# A nanobody against a molybdopterin synthase sulfur carrier subunit

The target is the molybdopterin synthase sulfur carrier subunit from Agaricomycetes.

Target sequence: MSNFKPSITVLYFAAASTTVGLTSEVVTIPQSGLPLASLGDLLISLHPNTQLKKVLECSQWSVDAEMVDDPEKLVLRGDEEVAVICPVSGG

Starting nanobody, numbered sequentially along the chain: QVQLVESGGALVQPGGSLRLSCAASGFTVSDYVMRWYRQAPGKEREWVAGMHSDGDITSYEDSVKGRFTISRDDARNTVYLQMNSLKPEDTAVYYCNVDIDGSYWGQGTQVTVSS

Predicted starting complex, target first:
């Protein structure tokens, strides 16, 4: 029987990409799903000694290129592209 | 004393497989996020994979996804990196890492993929 675990792709842009040092990563998630509201803390724990927490506090999520109004209401099931959309500062 | 000791690095042909081990002492691997990094000659050390303390959540740099798998054996207090379909660009020294009251690294183990 398969040891398949669903996964998502996390995309980083601008300040998020700079502080994490990645443009993307692939995260395996439980077969029962992962609430989007829980993803931020998981990413922070995977990339310590970065400013990712501060970046996420002022960022929004996009899932499959659609902005998410309420992360509490969305559960990731696998194969989603989740983007960290941070505001551009310095302007 | 927190200590990490990597082993399992070898010379292998492209398409081959290796399993790296990171034996930990001074802490319990399941209490912390465990990570693998690698450093190729003349390059900066780069993050490769991580495993959350829960063990159900793992993450991979995009170029190794589907080829590398991080796992752990809590009874042996050891973290593994299973590397399949190895490519010449995977050639590097591989390091195990944990952050507790500071950042701790092993000595590294050399992986060389060459035809």

All structures and changes in binding described here are computed predictions, not measurements.

## 1. G50→T

Carrying G50→T, the binder is predicted to attach much less firmly than the template, the best design so far, which here is the starting nanobody. G50, in CDR2, just grazes the target's helical L46. With threonine there is no reliable bound structure, suggesting that this spot lacks room for a side chain.

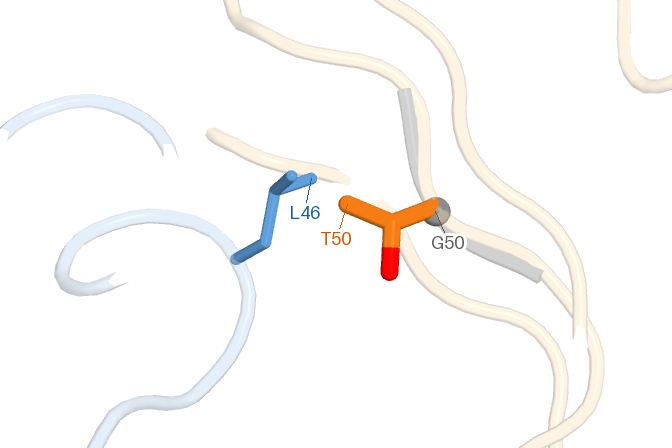
G50→T laid onto the template's pose near target L46, with the old side chain gray, the new one orange and target residues blue. Each close-up shows one of several predicted models, with close polar atoms joined by dashes; the discussion ignores those that don't recur across predictions.

## 2. H52→E

H52→E is expected to weaken binding. The CDR2 histidine rests against L42 of the target helix, whereas the glutamate mutant cannot be placed with confidence. A negative charge may be costly beside that nonpolar side chain.

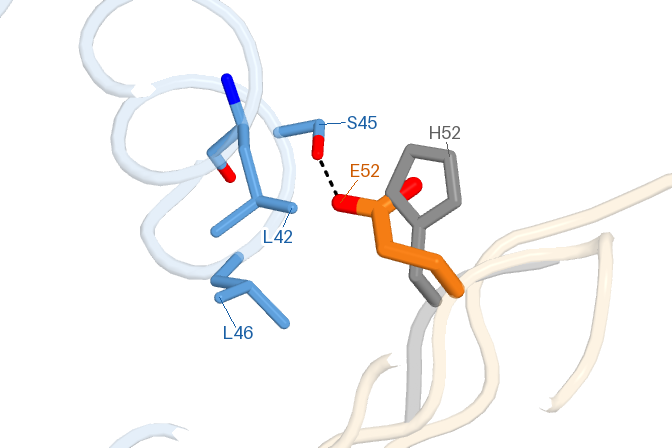
H52→E with target L42, S45 and L46.

## 3. V33→H

The calculations predict that V33→H greatly weakens binding. V33, in CDR1, lies against the target's S45 and L46. Histidine leaves the binding mode uncertain, probably because its ring is too large for a place that suits compact valine.

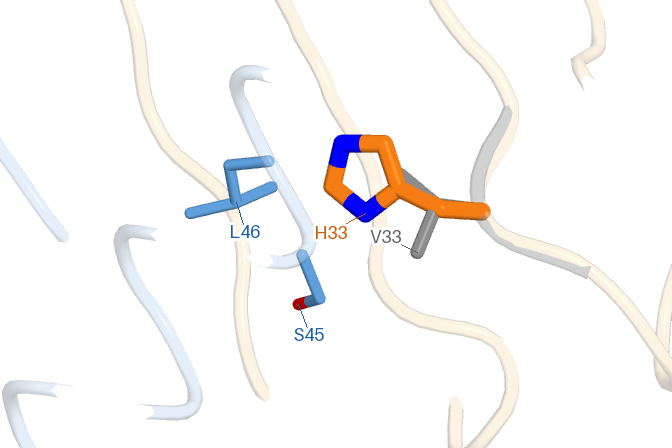
V33→H laid onto the template's pose near target S45 and L46.

## 4. G50→S

The predicted effect of G50→S on affinity is strongly detrimental. Glycine's light contact with target L46 again gives way to an unresolved complex. Serine is smaller than threonine, so even a modest addition seems to crowd this position.

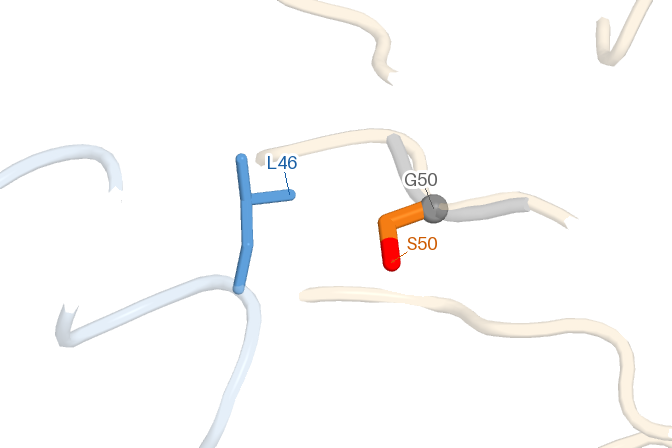
G50→S laid onto the template's pose near target L46.

## 5. D99→G

With D99→G, the binder should attach far less firmly, according to the model. D99, in CDR3, leans on P48 in the target loop after the helix, and the mutant has no dependable pose. Glycine removes the side chain and may also loosen CDR3; either could account for the loss.

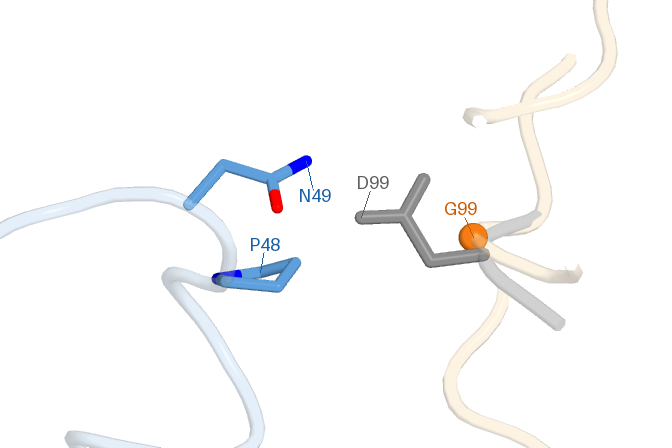
D99→G with target P48 and N49.

## 6. S59→K

What S59→K does to predicted binding is weaken it sharply. S59, in CDR2, sits against a target strand, where it hydrogen-bonds to E25 and the backbone of V26 and touches V27. Lysine might in principle pair with E25, but no convincing complex emerges. It is probably too long for serine's niche.

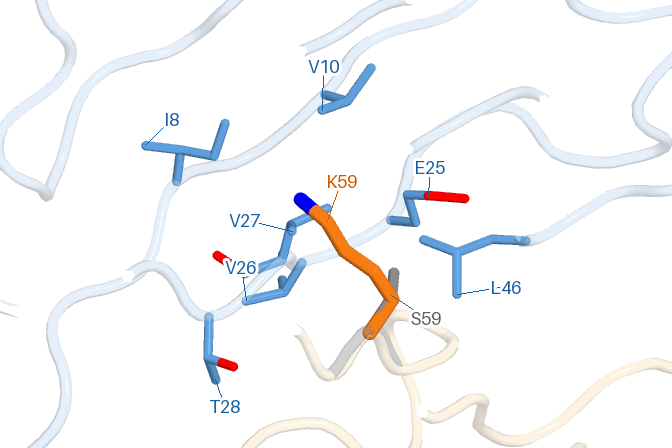
S59→K laid onto the template's pose, with target residues including E25, V26 and V27.

## 7. S59→N

Computationally, S59→N brings a large loss of binding. Asparagine can both donate and accept hydrogen bonds, yet the model finds no trustworthy arrangement to replace serine's bonds to target E25 and V26. Size and geometry appear to matter as well as polarity.

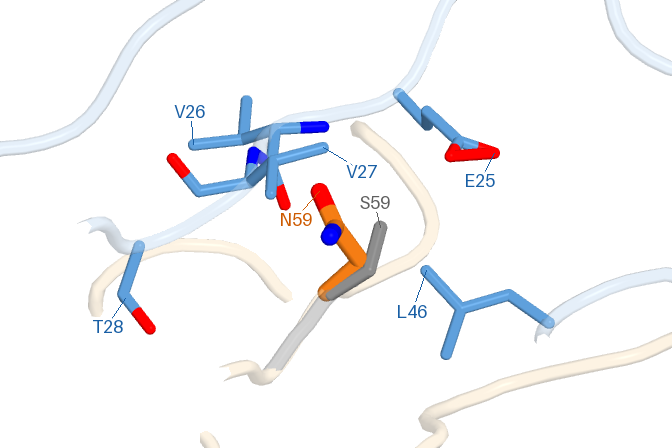
S59→N laid onto the template's pose near target E25 to T28 and L46.

## 8. G50→E

The expected effect of G50→E on affinity is severely detrimental. Where glycine brushes target L46, glutamate introduces both bulk and charge, and the pose becomes uncertain. Since neutral serine and threonine fare badly too, lack of space is the simplest common explanation.

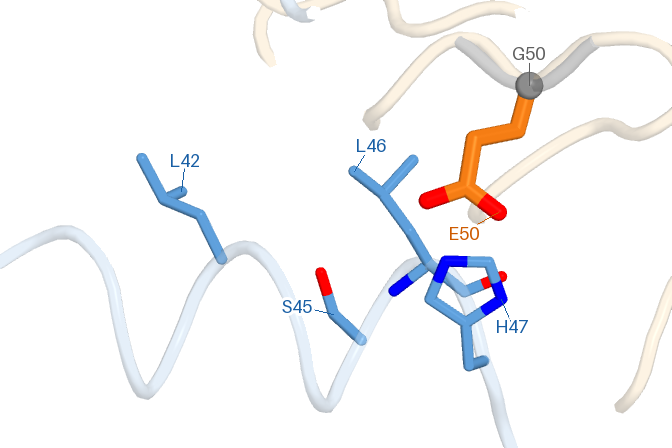
G50→E laid onto the template's pose near target L42, S45, L46 and H47.

## 9. S53→K

Carrying S53→K, the binder is predicted to attach more firmly. Neither serine nor lysine at this CDR2 position makes lasting contact with the target, so direct contacts do not explain the gain. A change in loop shape or overall charge is possible. This mutant becomes the template.

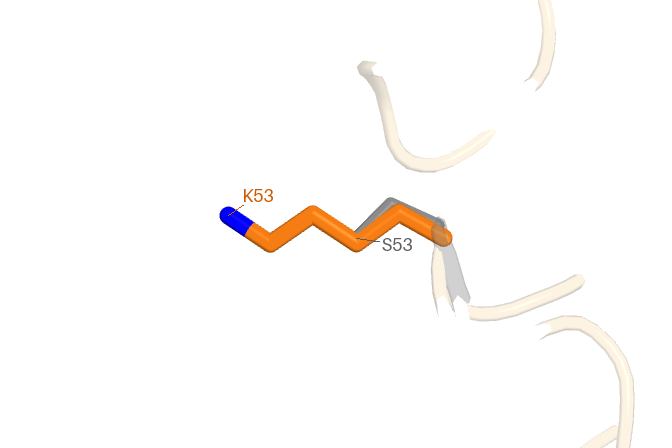
S53→K, with no target residue near enough to be drawn.

## 10. S59→R

S59→R is expected to weaken binding greatly. Serine's close fit against target E25, V26 and V27 is replaced by no well-defined interface. As with lysine, any attraction to E25 seems unable to offset the bulk.

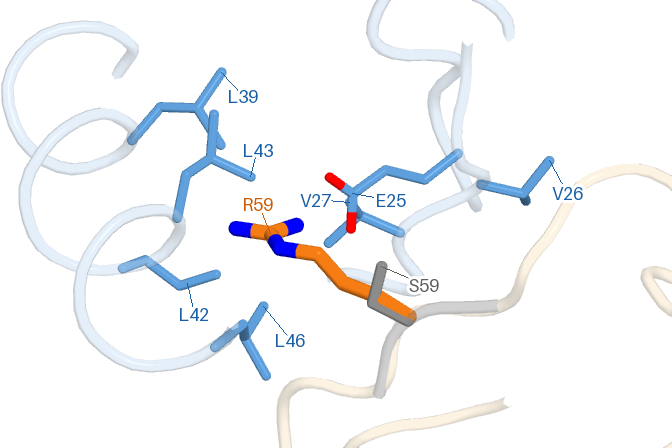
S59→R laid onto the template's pose, with target residues including E25, V26, V27 and L46.

## 11. V33→L

The calculations predict a steep drop in binding for V33→L. Leucine retains the nonpolar character with which valine meets target S45 and L46, but the mutant cannot be docked reliably. Together with the histidine result, this points to a limit on size or shape.

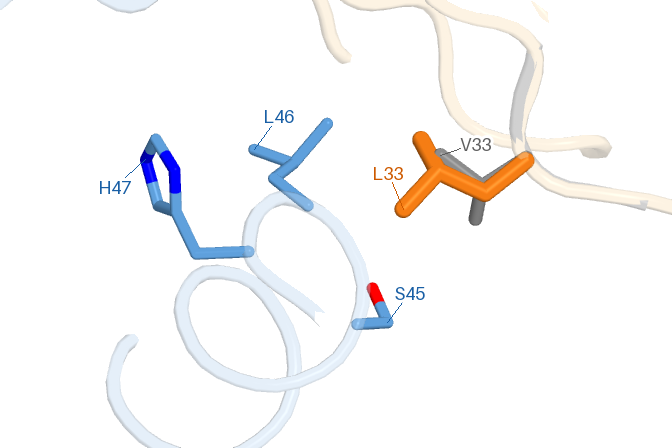
V33→L laid onto the template's pose near target S45, L46 and H47.

## 12. S59→N

The predicted effect of S59→N on affinity, now in the template carrying K53, is again strongly detrimental. No credible pose takes the place of serine's contacts with target E25, V26 and V27. The gain from K53 does not rescue this mutation.

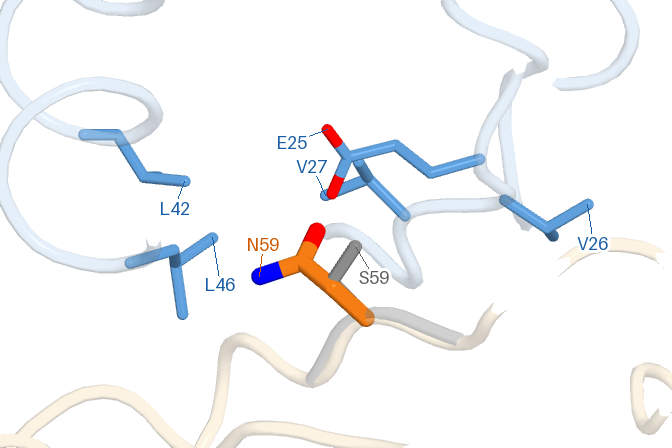
S59→N laid onto the template's pose near target E25, V26, V27, L42 and L46.

## 13. R35→M

With R35→M, the binder is modelled to attach much less firmly. In the current template, R35 of CDR1 lies against target P48 and hydrogen-bonds to the backbone of S45 and L46. Carbonyls at the end of a helix are natural partners for arginine. Methionine has length but no such donors, which may be why the binding mode is left undefined.

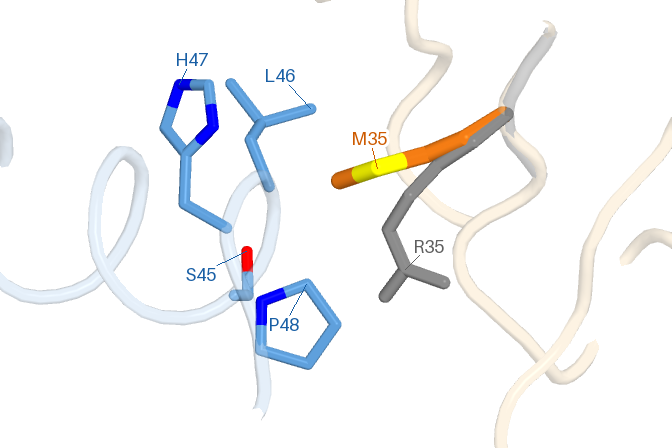
R35→M laid onto the template's pose near target S45 to P48.

## 14. R35→A

What R35→A does to computed binding is weaken it severely. Alanine can neither bond to the backbone of target S45 and L46 nor offer much surface to P48, and no reliable complex results. Both replacements of R35 suggest that its charged, hydrogen-bonding tip matters.

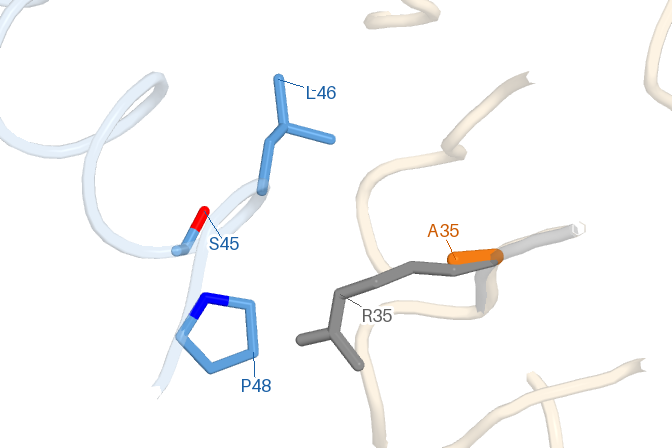
R35→A laid onto the template's pose near target S45, L46 and P48.

## 15. D56→Y

The model predicts that D56→Y weakens binding. D56, in CDR2, only skims target K5, T28, I29 and P30. Tyrosine settles against K5, I29 and P30, with hydrogen bonds from its backbone to T28 and to the backbone of I29.

Elsewhere, however, the binder's R35 loses its bond to the backbone of target S45. The ring may shift the binder, gaining contact at one edge at the expense of a more valuable interaction. The template keeps D56.

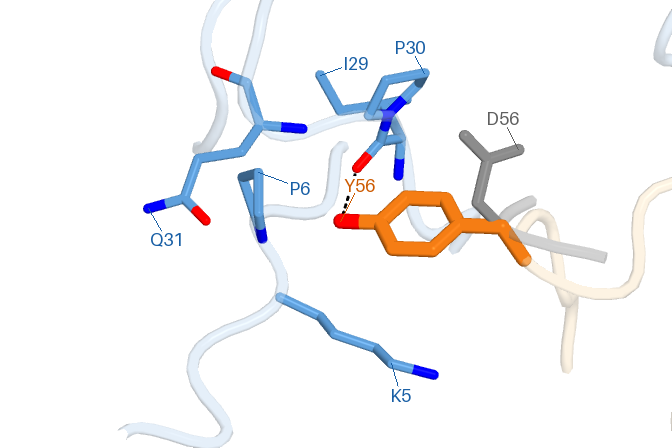
D56→Y with target K5, P6, I29, P30 and Q31.

## 16. M51→N

The expected effect of M51→N on affinity is detrimental. Both residues make only marginal contact with target L46, so the interface offers no explanation. Methionine may instead support CDR2 from within the nanobody, a role less suited to polar asparagine.

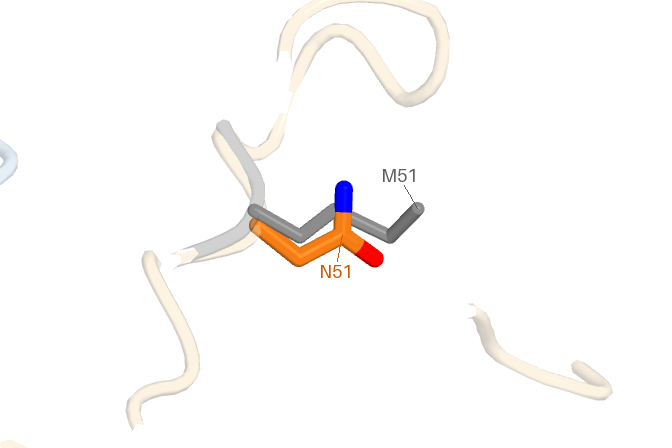
M51→N, with no target residue near enough to be drawn.

## 17. Y32→N

Carrying Y32→N, the binder is predicted to attach more firmly. This CDR1 position has no persistent contact with the target before or after mutation. The benefit may be indirect, perhaps through the positioning of neighboring V33. N32 joins K53 in the template.

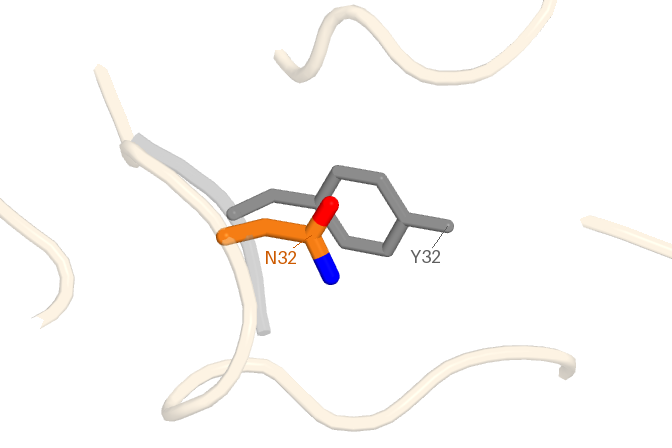
Y32→N, with no target residue near enough to be drawn.

## 18. S59→E

S59→E is expected to weaken binding markedly. Serine bonds to target E25 and V26, whereas glutamate would bring a like charge toward E25, and its complex remains unresolved. Repulsion may contribute, but positive and neutral replacements also lose heavily, and all are larger than serine.

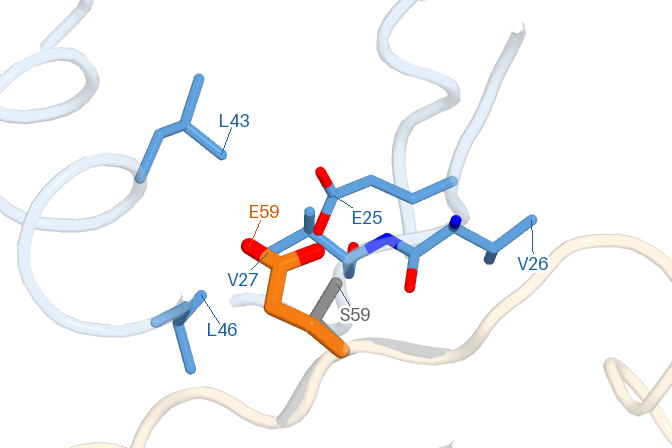
S59→E laid onto the template's pose near target E25, V26, V27, L43 and L46.

## 19. H52→N

The calculations predict that H52→N strengthens binding. Histidine rests on target L42, while asparagine only grazes it, so added contact is not the cause. A smaller neutral residue may let the surrounding interface settle without the charge that glutamate brings. N52 is retained in the template.

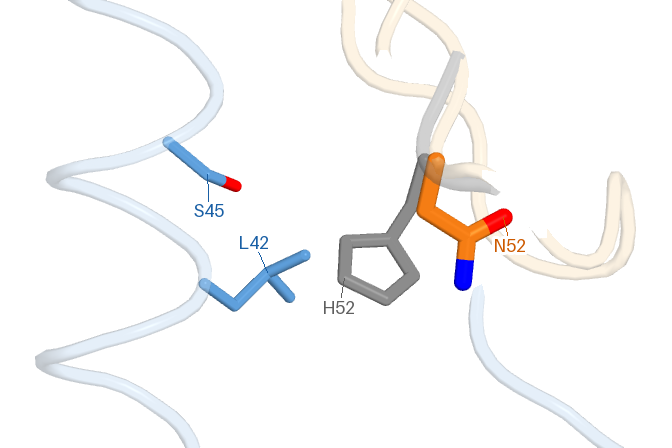
H52→N with target L42 and S45.

## The resulting design

The best design combines Y32→N, H52→N and S53→K. It has a confidently modelled interface and is predicted to bind far better than the starting nanobody.

Final sequence: QVQLVESGGALVQPGGSLRLSCAASGFTVSDNVMRWYRQAPGKEREWVAGMNKDGDITSYEDSVKGRFTISRDDARNTVYLQMNSLKPEDTAVYYCNVDIDGSYWGQGTQVTVSS

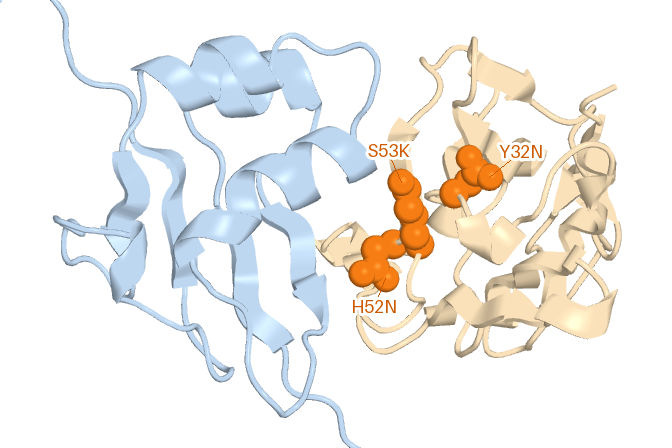
The final complex, with the target pale blue, the binder pale orange and the side chains that differ from the start as orange spheres.

## What the target asks of a binder

The predictions favor a binder that holds both a strand and the end of a helix. Along the strand, the binder's T58 and Y60 form backbone hydrogen bonds with target T28 and V26, and a small serine at 59 bonds to E25 and the V26 backbone. The binder's I57 covers target P30 and L42, while its framework W47 meets target L22, E25 and H47 and bonds to the L46 backbone. These supporting roles of W47, I57, T58 and Y60 are inferred from the structure alone.

At the helix, the predictions favor compact valine at binder position 33, glycine at 50, and arginine at 35 to engage the backbone of target S45 and L46. Aspartate at 99 meets target P48 and, in the final model, bonds to N49. Around this core, the preferred residues are asparagine at 32 and 52, methionine at 51, lysine at 53 and aspartate at 56.

The changes to avoid are added bulk at 33, 50 or 59, removal of the R35 or D99 side chain, and glutamate at 52. More contact is no guarantee of better predicted binding, as tyrosine at 56 shows. Here the gains come from residues that touch the target lightly or not at all, with the close-fitting core left intact.